Engineer: The site on this DUF559 domain-containing protein mixes greasy side chains with charged ones, across helices and loops. How does a binder cover the first kind without stranding the second?

Analyst: We can compare mutants of a 64-residue minibinder, each against the reference, meaning the best design so far. All structures and effects here are computed predictions, with no binding measurements behind them.

Engineer: The target sequence is: MKADKSIAKTKKSRQTAAKPPLRDVFTVICKTDLKVDCVKEFKFHPVRKWRFDYAVPEHKIALEVEGGVWTGGRHTSPKGFLGDIEKYNTATLMGWRVFRTTPDDLYKKKTLDLMKSAILNDFTP

The starting binder is: DDEDADADADDADLYVTPDFVARNRPYALEFERMEREGLDISKYSPQMRRFLRRMVKALKEQQQ

Modelled complex:
């Protein structure tokens, strides 16, 4: 009489529910090799909606990944350029050390060496 | 075109060291599996995919 099998396969990944956070390779490198917590899209100002692409707040280190100039980035927009001036001057006043890289360089040894030097505060003339 | 090593050196300049690869072996193997099984990798940037593929290559070279 009963033909209804209750062993229906519930393959839908809805029950695994929450989308796992994206794993950002750069933050993994920072954690495993530099032994610091790096935060992606870090909001550094209590009021303004400014953020750094990456930040190591423990050391007040920021890393900005500059987009390509081909797409008319901030450097070709007067409003974007002026906004960046205020943002970075404010970051400097707050004690941030802001470094810059490109998407192509982000995962290169030279970028990680820069971050390592900043973390160690290895500035000796 | 000897300085074309800079394009190849861009890959060789990636932070893919033996120690990093060893410490992060599961991360690289997960990406390899996703790519091999045709899972959605569109969330990874082209630069991140290149890095992860280089890690997988380094793992295979270490085990050869």
């Amino acid at each position: 009489m009963k033909a209804d099998k209750s062993i229906a396969k519930t393959k839908k990944s809805r029950q695994t529910a929450a989308k796992p956070p994206l794993r950002d390779v750069f933050t993994v490198i920072c954690k495993t090799d530099l032994k610091v917590d790096c935060v992606k899209e870090f909001k550094f100002h209590p009021v303004r909606k400014w953020r750094f692409d990456y930040a190591v707040p423990e050391h007040k280190i920021a890393l900005e990944v500059e987009g390509g100039v081909w797409t008319g980035g901030r450097h070709t927009s007067p409003k974007g350029f002026l906004g960046d001036i205020e943002k970075y001057n404010t970051a400097t006043l707050m004690g941030w050390r802001v470094f810059r890289t490109t998407p192509d360089d982000l995962y290169k040894k030279k970028t990680l060496d820069l971050m390592k030097s900043a973390i160690l505060n290895d500035f000796t003339p | 075109d000897d300085e074309d090593a800079d394009a190849d050196a861009d890959d060789a300049d990636l932070y893919v060291t033996p120690d990093f690869v060893a410490r992060n072996r599961p991360y690289a193997l997960e990406f390899e599996r996703m790519e091999r099984e045709g899972l959605d990798i569109s969330k990874y940037s082209p630069q991140m995919r290149r890095f992860l593929r280089r890690m997988v290559k380094a793992l295979k070279e270490q085990q050869q």

Does A12V enhance binding?

Analyst: No, predicted binding falls sharply. The binder's Ala12, in helix 1, hydrogen-bonds to the backbone of target Lys109, and with valine no reliable complex emerges. Valine's branching may disturb the local backbone, but the contacts don't establish that.

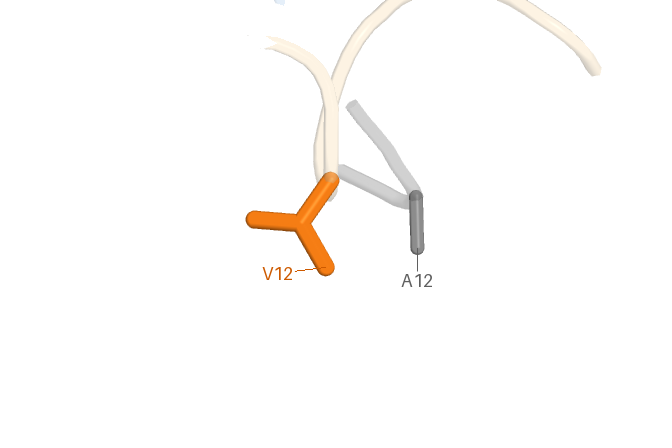
A12V, with no target residue near enough to draw; close-ups show old side chains in gray, new ones in orange and target residues in blue. In every panel, a dashed line is a polar contact in that particular model; the text goes by what most predictions agree on, which may be fewer bonds.

Engineer: Suppose D10F were present. Would this be a poorer binder?

Analyst: Yes, a far poorer one in the prediction. Asp10, also in helix 1, forms a salt bridge with target Lys108. Phenylalanine cannot pair with that charge, which may be why the mutant finds no convincing placement.

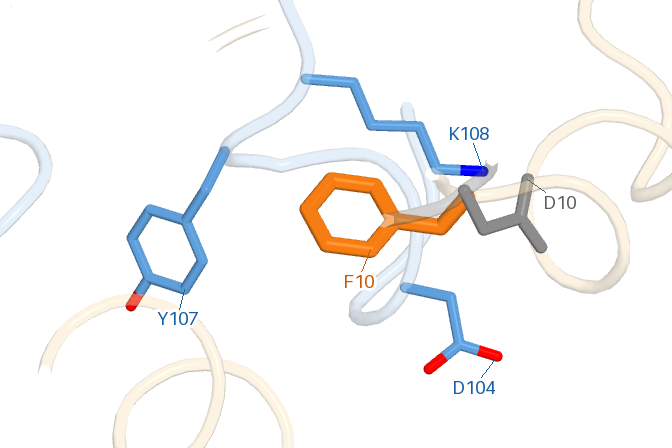
D10F overlaid on the reference pose, with target Asp104, Tyr107 and Lys108.

Engineer: Which direction does affinity move with R23M?

Analyst: Steeply downward, as modelled. The binder's Arg23, in helix 2, pairs with target Asp33. Methionine keeps much of the length but none of the charge, and the binding arrangement becomes uncertain.

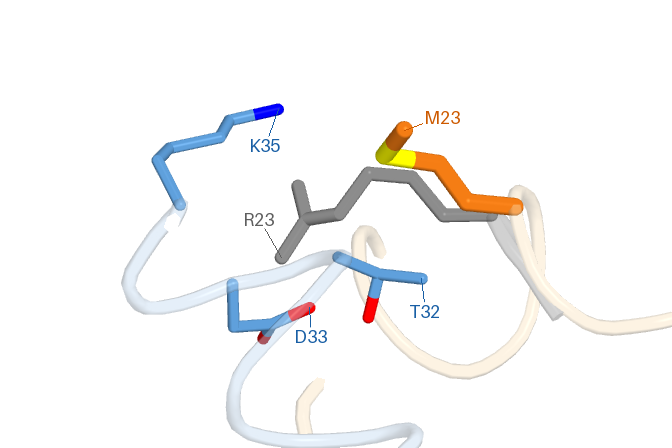
R23M overlaid on the reference pose, with target Thr32, Asp33 and Lys35.

Engineer: Does Y27R leave binding intact?

Analyst: No, it is predicted to impair binding severely. Tyr27 in helix 2 lies against target Arg23 and Val25 and hydrogen-bonds to that arginine's backbone. The mutant has no dependable pose, plausibly because it trades a packing ring for a positive charge beside another.

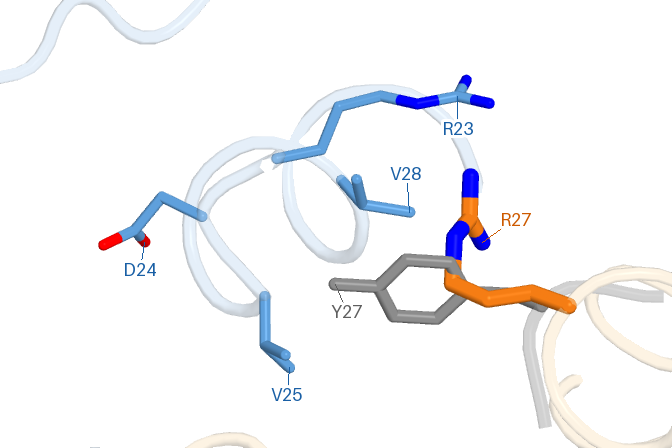
Y27R with target Arg23, Asp24, Val25 and Val28.

Engineer: What's the verdict on D13W?

Analyst: Unfavorable, with much weaker predicted binding. Asp13 in helix 1 rests on target Lys108 and makes a backbone-to-backbone hydrogen bond with Lys109. Tryptophan leaves the complex unresolved; a bulky neutral ring probably suits these lysines less than a small acid.

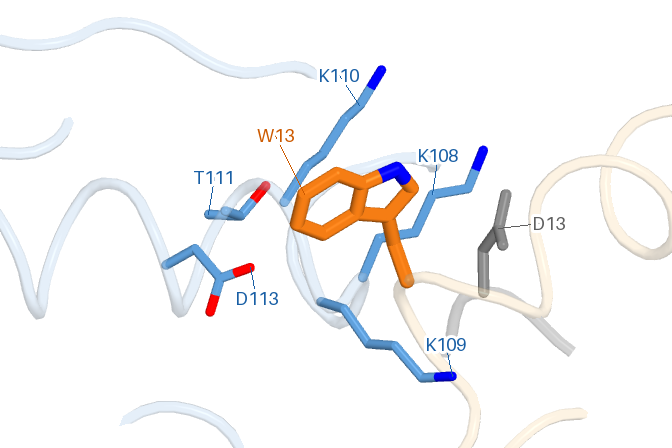
D13W overlaid on the reference pose, with target Lys108, Lys109 and Lys110.

Engineer: Does M48Q strengthen binding?

Analyst: Yes, greatly, by prediction. Met48 in helix 3 simply packs against target Asp24, Val25 and Tyr107. Glutamine still touches Val25 and Tyr107, and adds hydrogen bonds to Asp24 and Tyr107. An amide of similar reach seems to satisfy polar groups that methionine only covers. Although the binder's Tyr27 loses its packing on target Arg23, this mutant becomes the reference.

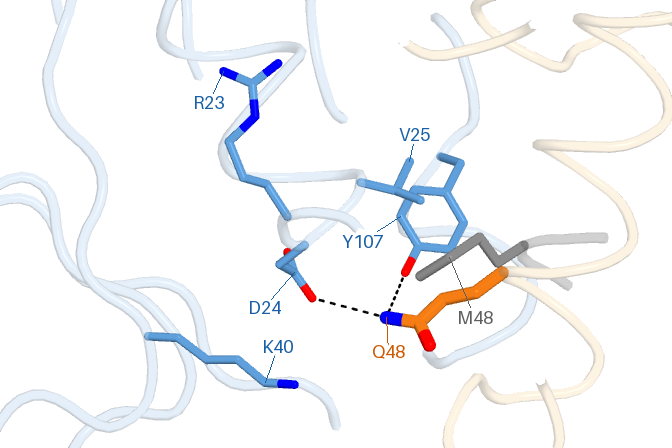
M48Q with target Asp24, Val25 and Tyr107.

Engineer: Suppose we add E30Y. Is the binder poorer?

Analyst: Yes, it is expected to be much poorer. Glu30 in helix 2 sits against target Leu22, whereas tyrosine contacts Lys19 and Pro20 instead. Those contacts apparently don't compensate for leaving the leucine.

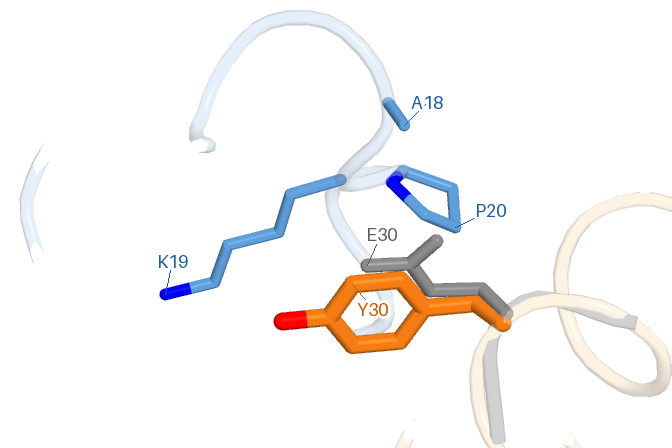
E30Y with target Ala18, Lys19 and Pro20, the old binder overlaid on the new pose.

Engineer: Which way does affinity go with F20L?

Analyst: Far downward, in the prediction. Phe20 in helix 2 covers target Val28, Ile29 and Asp33. Leucine is hydrophobic too, yet yields no trustworthy complex, suggesting that the ring's size and flat shape matter.

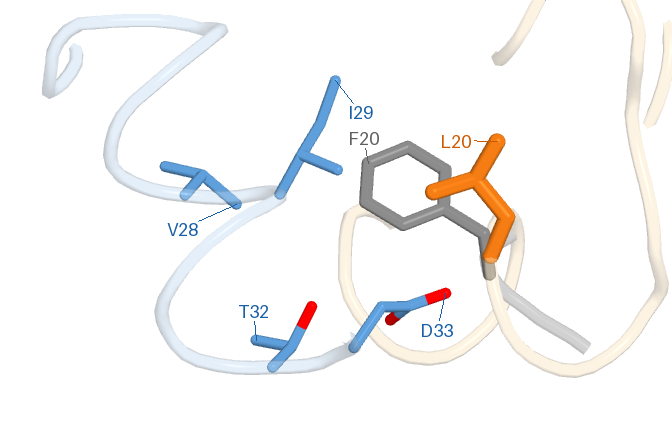
F20L overlaid on the reference pose, with target Val28, Ile29, Thr32 and Asp33.

Engineer: With Gln48 in place, does R23M leave binding intact?

Analyst: No, modelled binding again suffers badly. The salt bridge to target Asp33 goes, and the pose is again in doubt. The gain in helix 3 evidently can't cover for it.

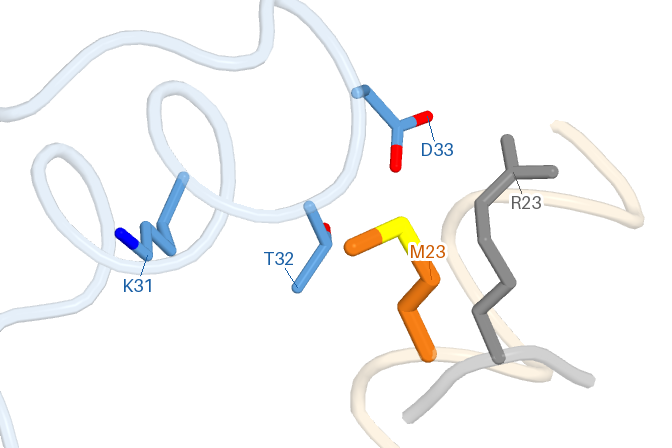
R23M overlaid on the reference pose, with target Lys31, Thr32 and Asp33.

Engineer: What's the verdict on K43R?

Analyst: Favorable, with stronger predicted binding. In the reference, Lys43, in the loop before helix 3, only grazes target Pro21. Arginine packs against Leu22, perhaps because its flat guanidinium group offers more surface with the same charge. The reference is now M48Q/K43R.

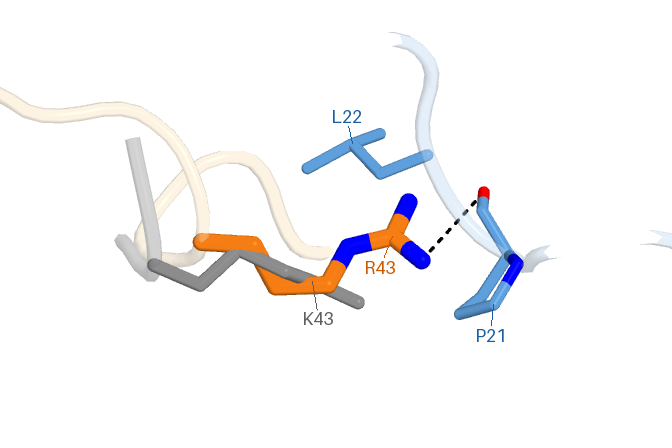
K43R with target Pro21 and Leu22, the old binder overlaid on the new pose.

Engineer: Does F20L enhance binding on this background?

Analyst: No, the predicted loss is large here too. Without the ring over target Val28, Ile29 and Asp33, the binder still has no well-defined position.

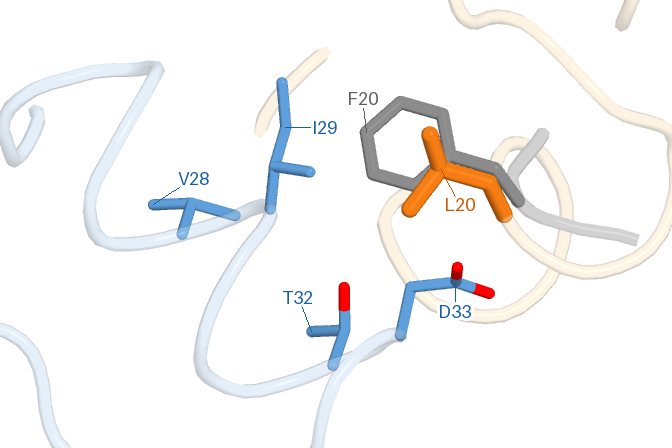
F20L with target Val28, Ile29, Thr32 and Asp33.

Engineer: Suppose L14I were present. Would binding be poorer?

Analyst: Yes, far poorer, as computed. Leu14, in the loop after helix 1, leans on target Tyr107, which isoleucine hardly reaches. The binder's Tyr15 and Phe20 also lose their packing on target Asp33, and its Asn24 on Thr32, despite a new salt bridge from binder Arg50 to target Asp104. Branching nearer the backbone may shift the whole fit.

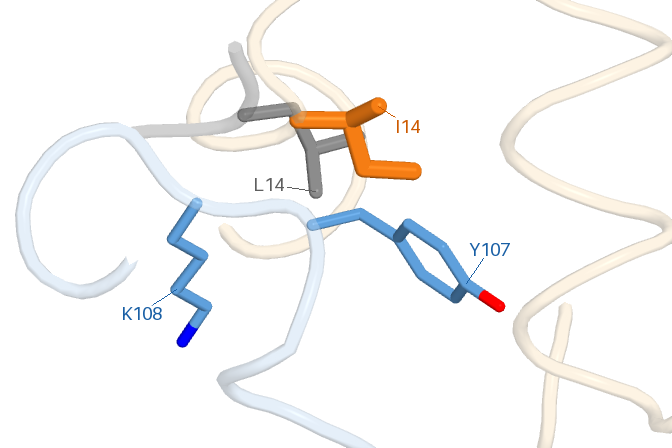
L14I with target Tyr107 and Lys108.

Engineer: Where does affinity move with F20G?

Analyst: Sharply downward, by prediction, with no credible pose. Glycine removes the side chain covering target Val28, Ile29 and Asp33, and may loosen helix 2 as well. Like leucine, it points to a need for the full ring.

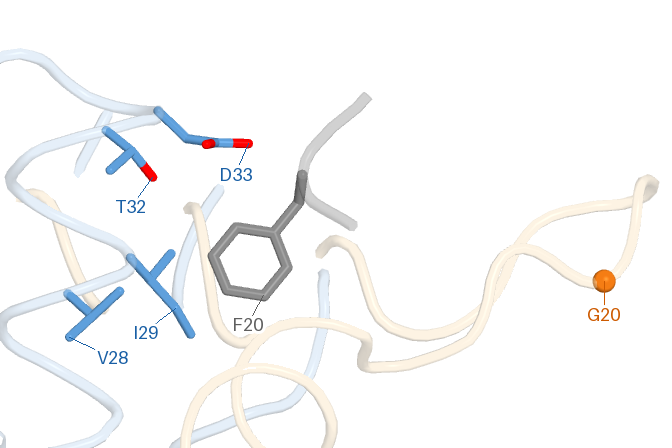
F20G overlaid on the reference pose, with target Val28, Ile29, Thr32 and Asp33.

Engineer: Does N24T leave binding intact?

Analyst: No, it greatly weakens predicted binding. Asn24 in helix 2 packs against target Thr32 and hydrogen-bonds to it. Threonine only brushes Val28 and Thr32, so its hydroxyl probably falls short of where the amide reaches.

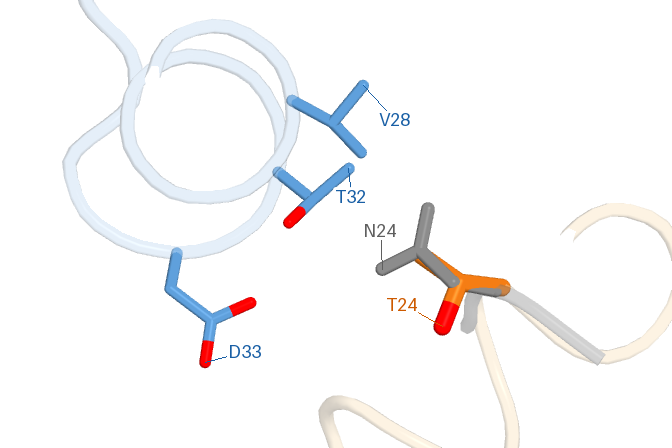
N24T with target Val28, Thr32 and Asp33.

Engineer: And the verdict on L39E?

Analyst: Favorable: binding is predicted to strengthen. Neither leucine nor glutamate at this loop position touches the target consistently. The only new encounter brings binder Arg33 near target Lys19, a pair of like charges, so the contacts don't explain the gain. The mutation joins the reference.

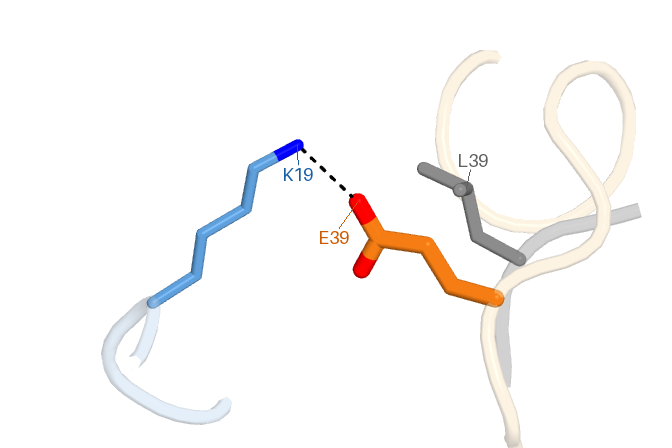
L39E with target Lys19.

Engineer: Does L52N enhance binding?

Analyst: No, modelled binding drops heavily. Leu52 in helix 3 packs against target Leu22 and Val25, while asparagine scarcely meets Val25. The binder's Tyr27 and Glu30 lose Leu22 too, and Tyr27 loses its hydrogen bond to the Val25 backbone. Binder Arg43 picks up Leu22 but nears the like-charged target Lys19. A polar group here seems to unsettle a hydrophobic cluster.

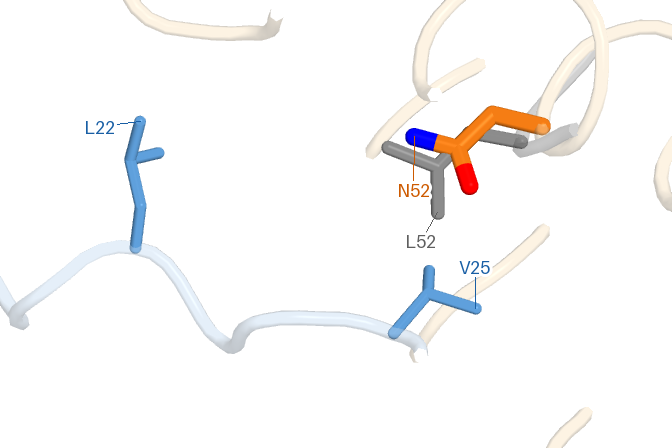
L52N with target Leu22 and Val25.

Engineer: Suppose the binder carried R23Y. Would it be poorer?

Analyst: Yes, much poorer in the prediction, and without a settled pose. Tyrosine can donate a hydrogen bond but cannot replace the salt bridge to target Asp33. Together with methionine, it suggests that the charge is what counts.

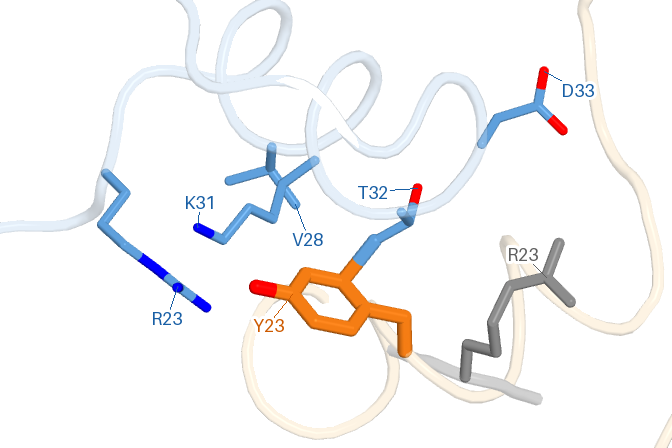
R23Y with target Lys31, Thr32 and Asp33.

Engineer: Which direction does affinity take with Y15F?

Analyst: Downward, as predicted, though less steeply than with the other losses. At this loop position, phenylalanine keeps the packing on target Ile29, Asp33, Lys109 and Leu112, and the backbone hydrogen bond with Tyr107. Only the hydrogen bond to Asp33 disappears, so the hydroxyl appears to be worth keeping.

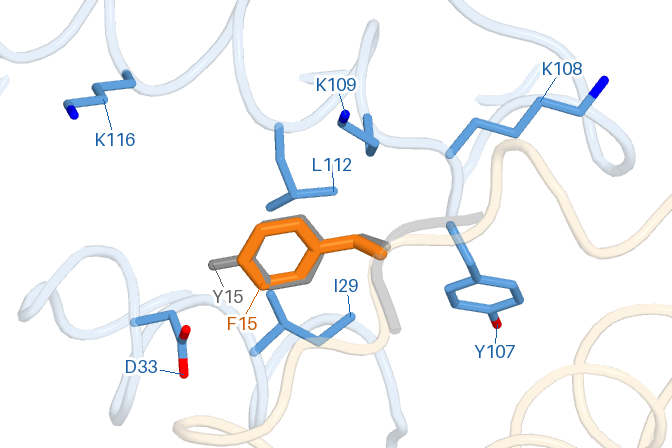
Y15F with target Ile29, Asp33, Tyr107, Lys109 and Leu112.

Engineer: Which design comes out best overall?

Analyst: M48Q/K43R/L39E, predicted to bind far better than the start, with a confidently modelled interface. Its sequence is: DDEDADADADDADLYVTPDFVARNRPYALEFERMEREGEDISRYSPQQRRFLRRMVKALKEQQQ

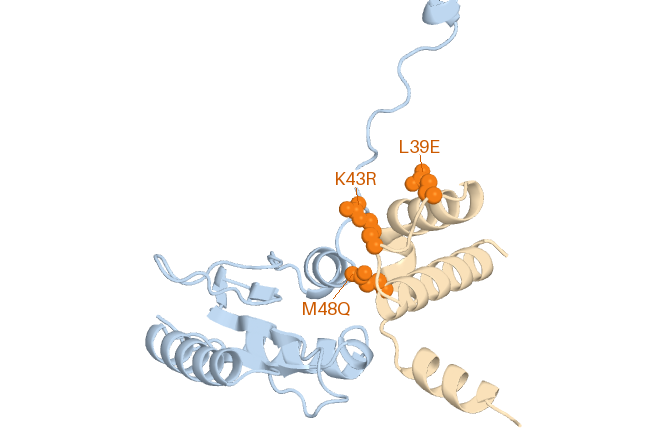
The final complex, with the target pale blue, the binder pale orange and side chains differing from the start as orange spheres.

Engineer: So what does this target want from a binder?

Analyst: The predictions favor close-fitting hydrophobic side chains, with polar partners beside them. On the binder, that means Phe20 over target Val28 and Ile29, Leu52 and Tyr27 against Leu22 and Val25, and Leu14 on Tyr107. Binder Tyr15 and Phe51 add further aromatic packing, though Phe51 is untested.

Target Asp33 is best served by both the charge of binder Arg23 and the hydroxyl of Tyr15. Amides suit binder position 24, facing target Thr32, and position 48, linking Asp24 and Tyr107. Around the target's Leu22 loop, the binder does better with Glu30 and Arg43, while Glu39 helps for unclear reasons.

The predictions argue against putting bulkier hydrophobic residues at binder positions 10, 12 and 13, shrinking the ring at 20, removing the charge at 23, or making 52 polar. Even swaps that look conservative, such as leucine to isoleucine at 14, can cost a great deal of predicted binding.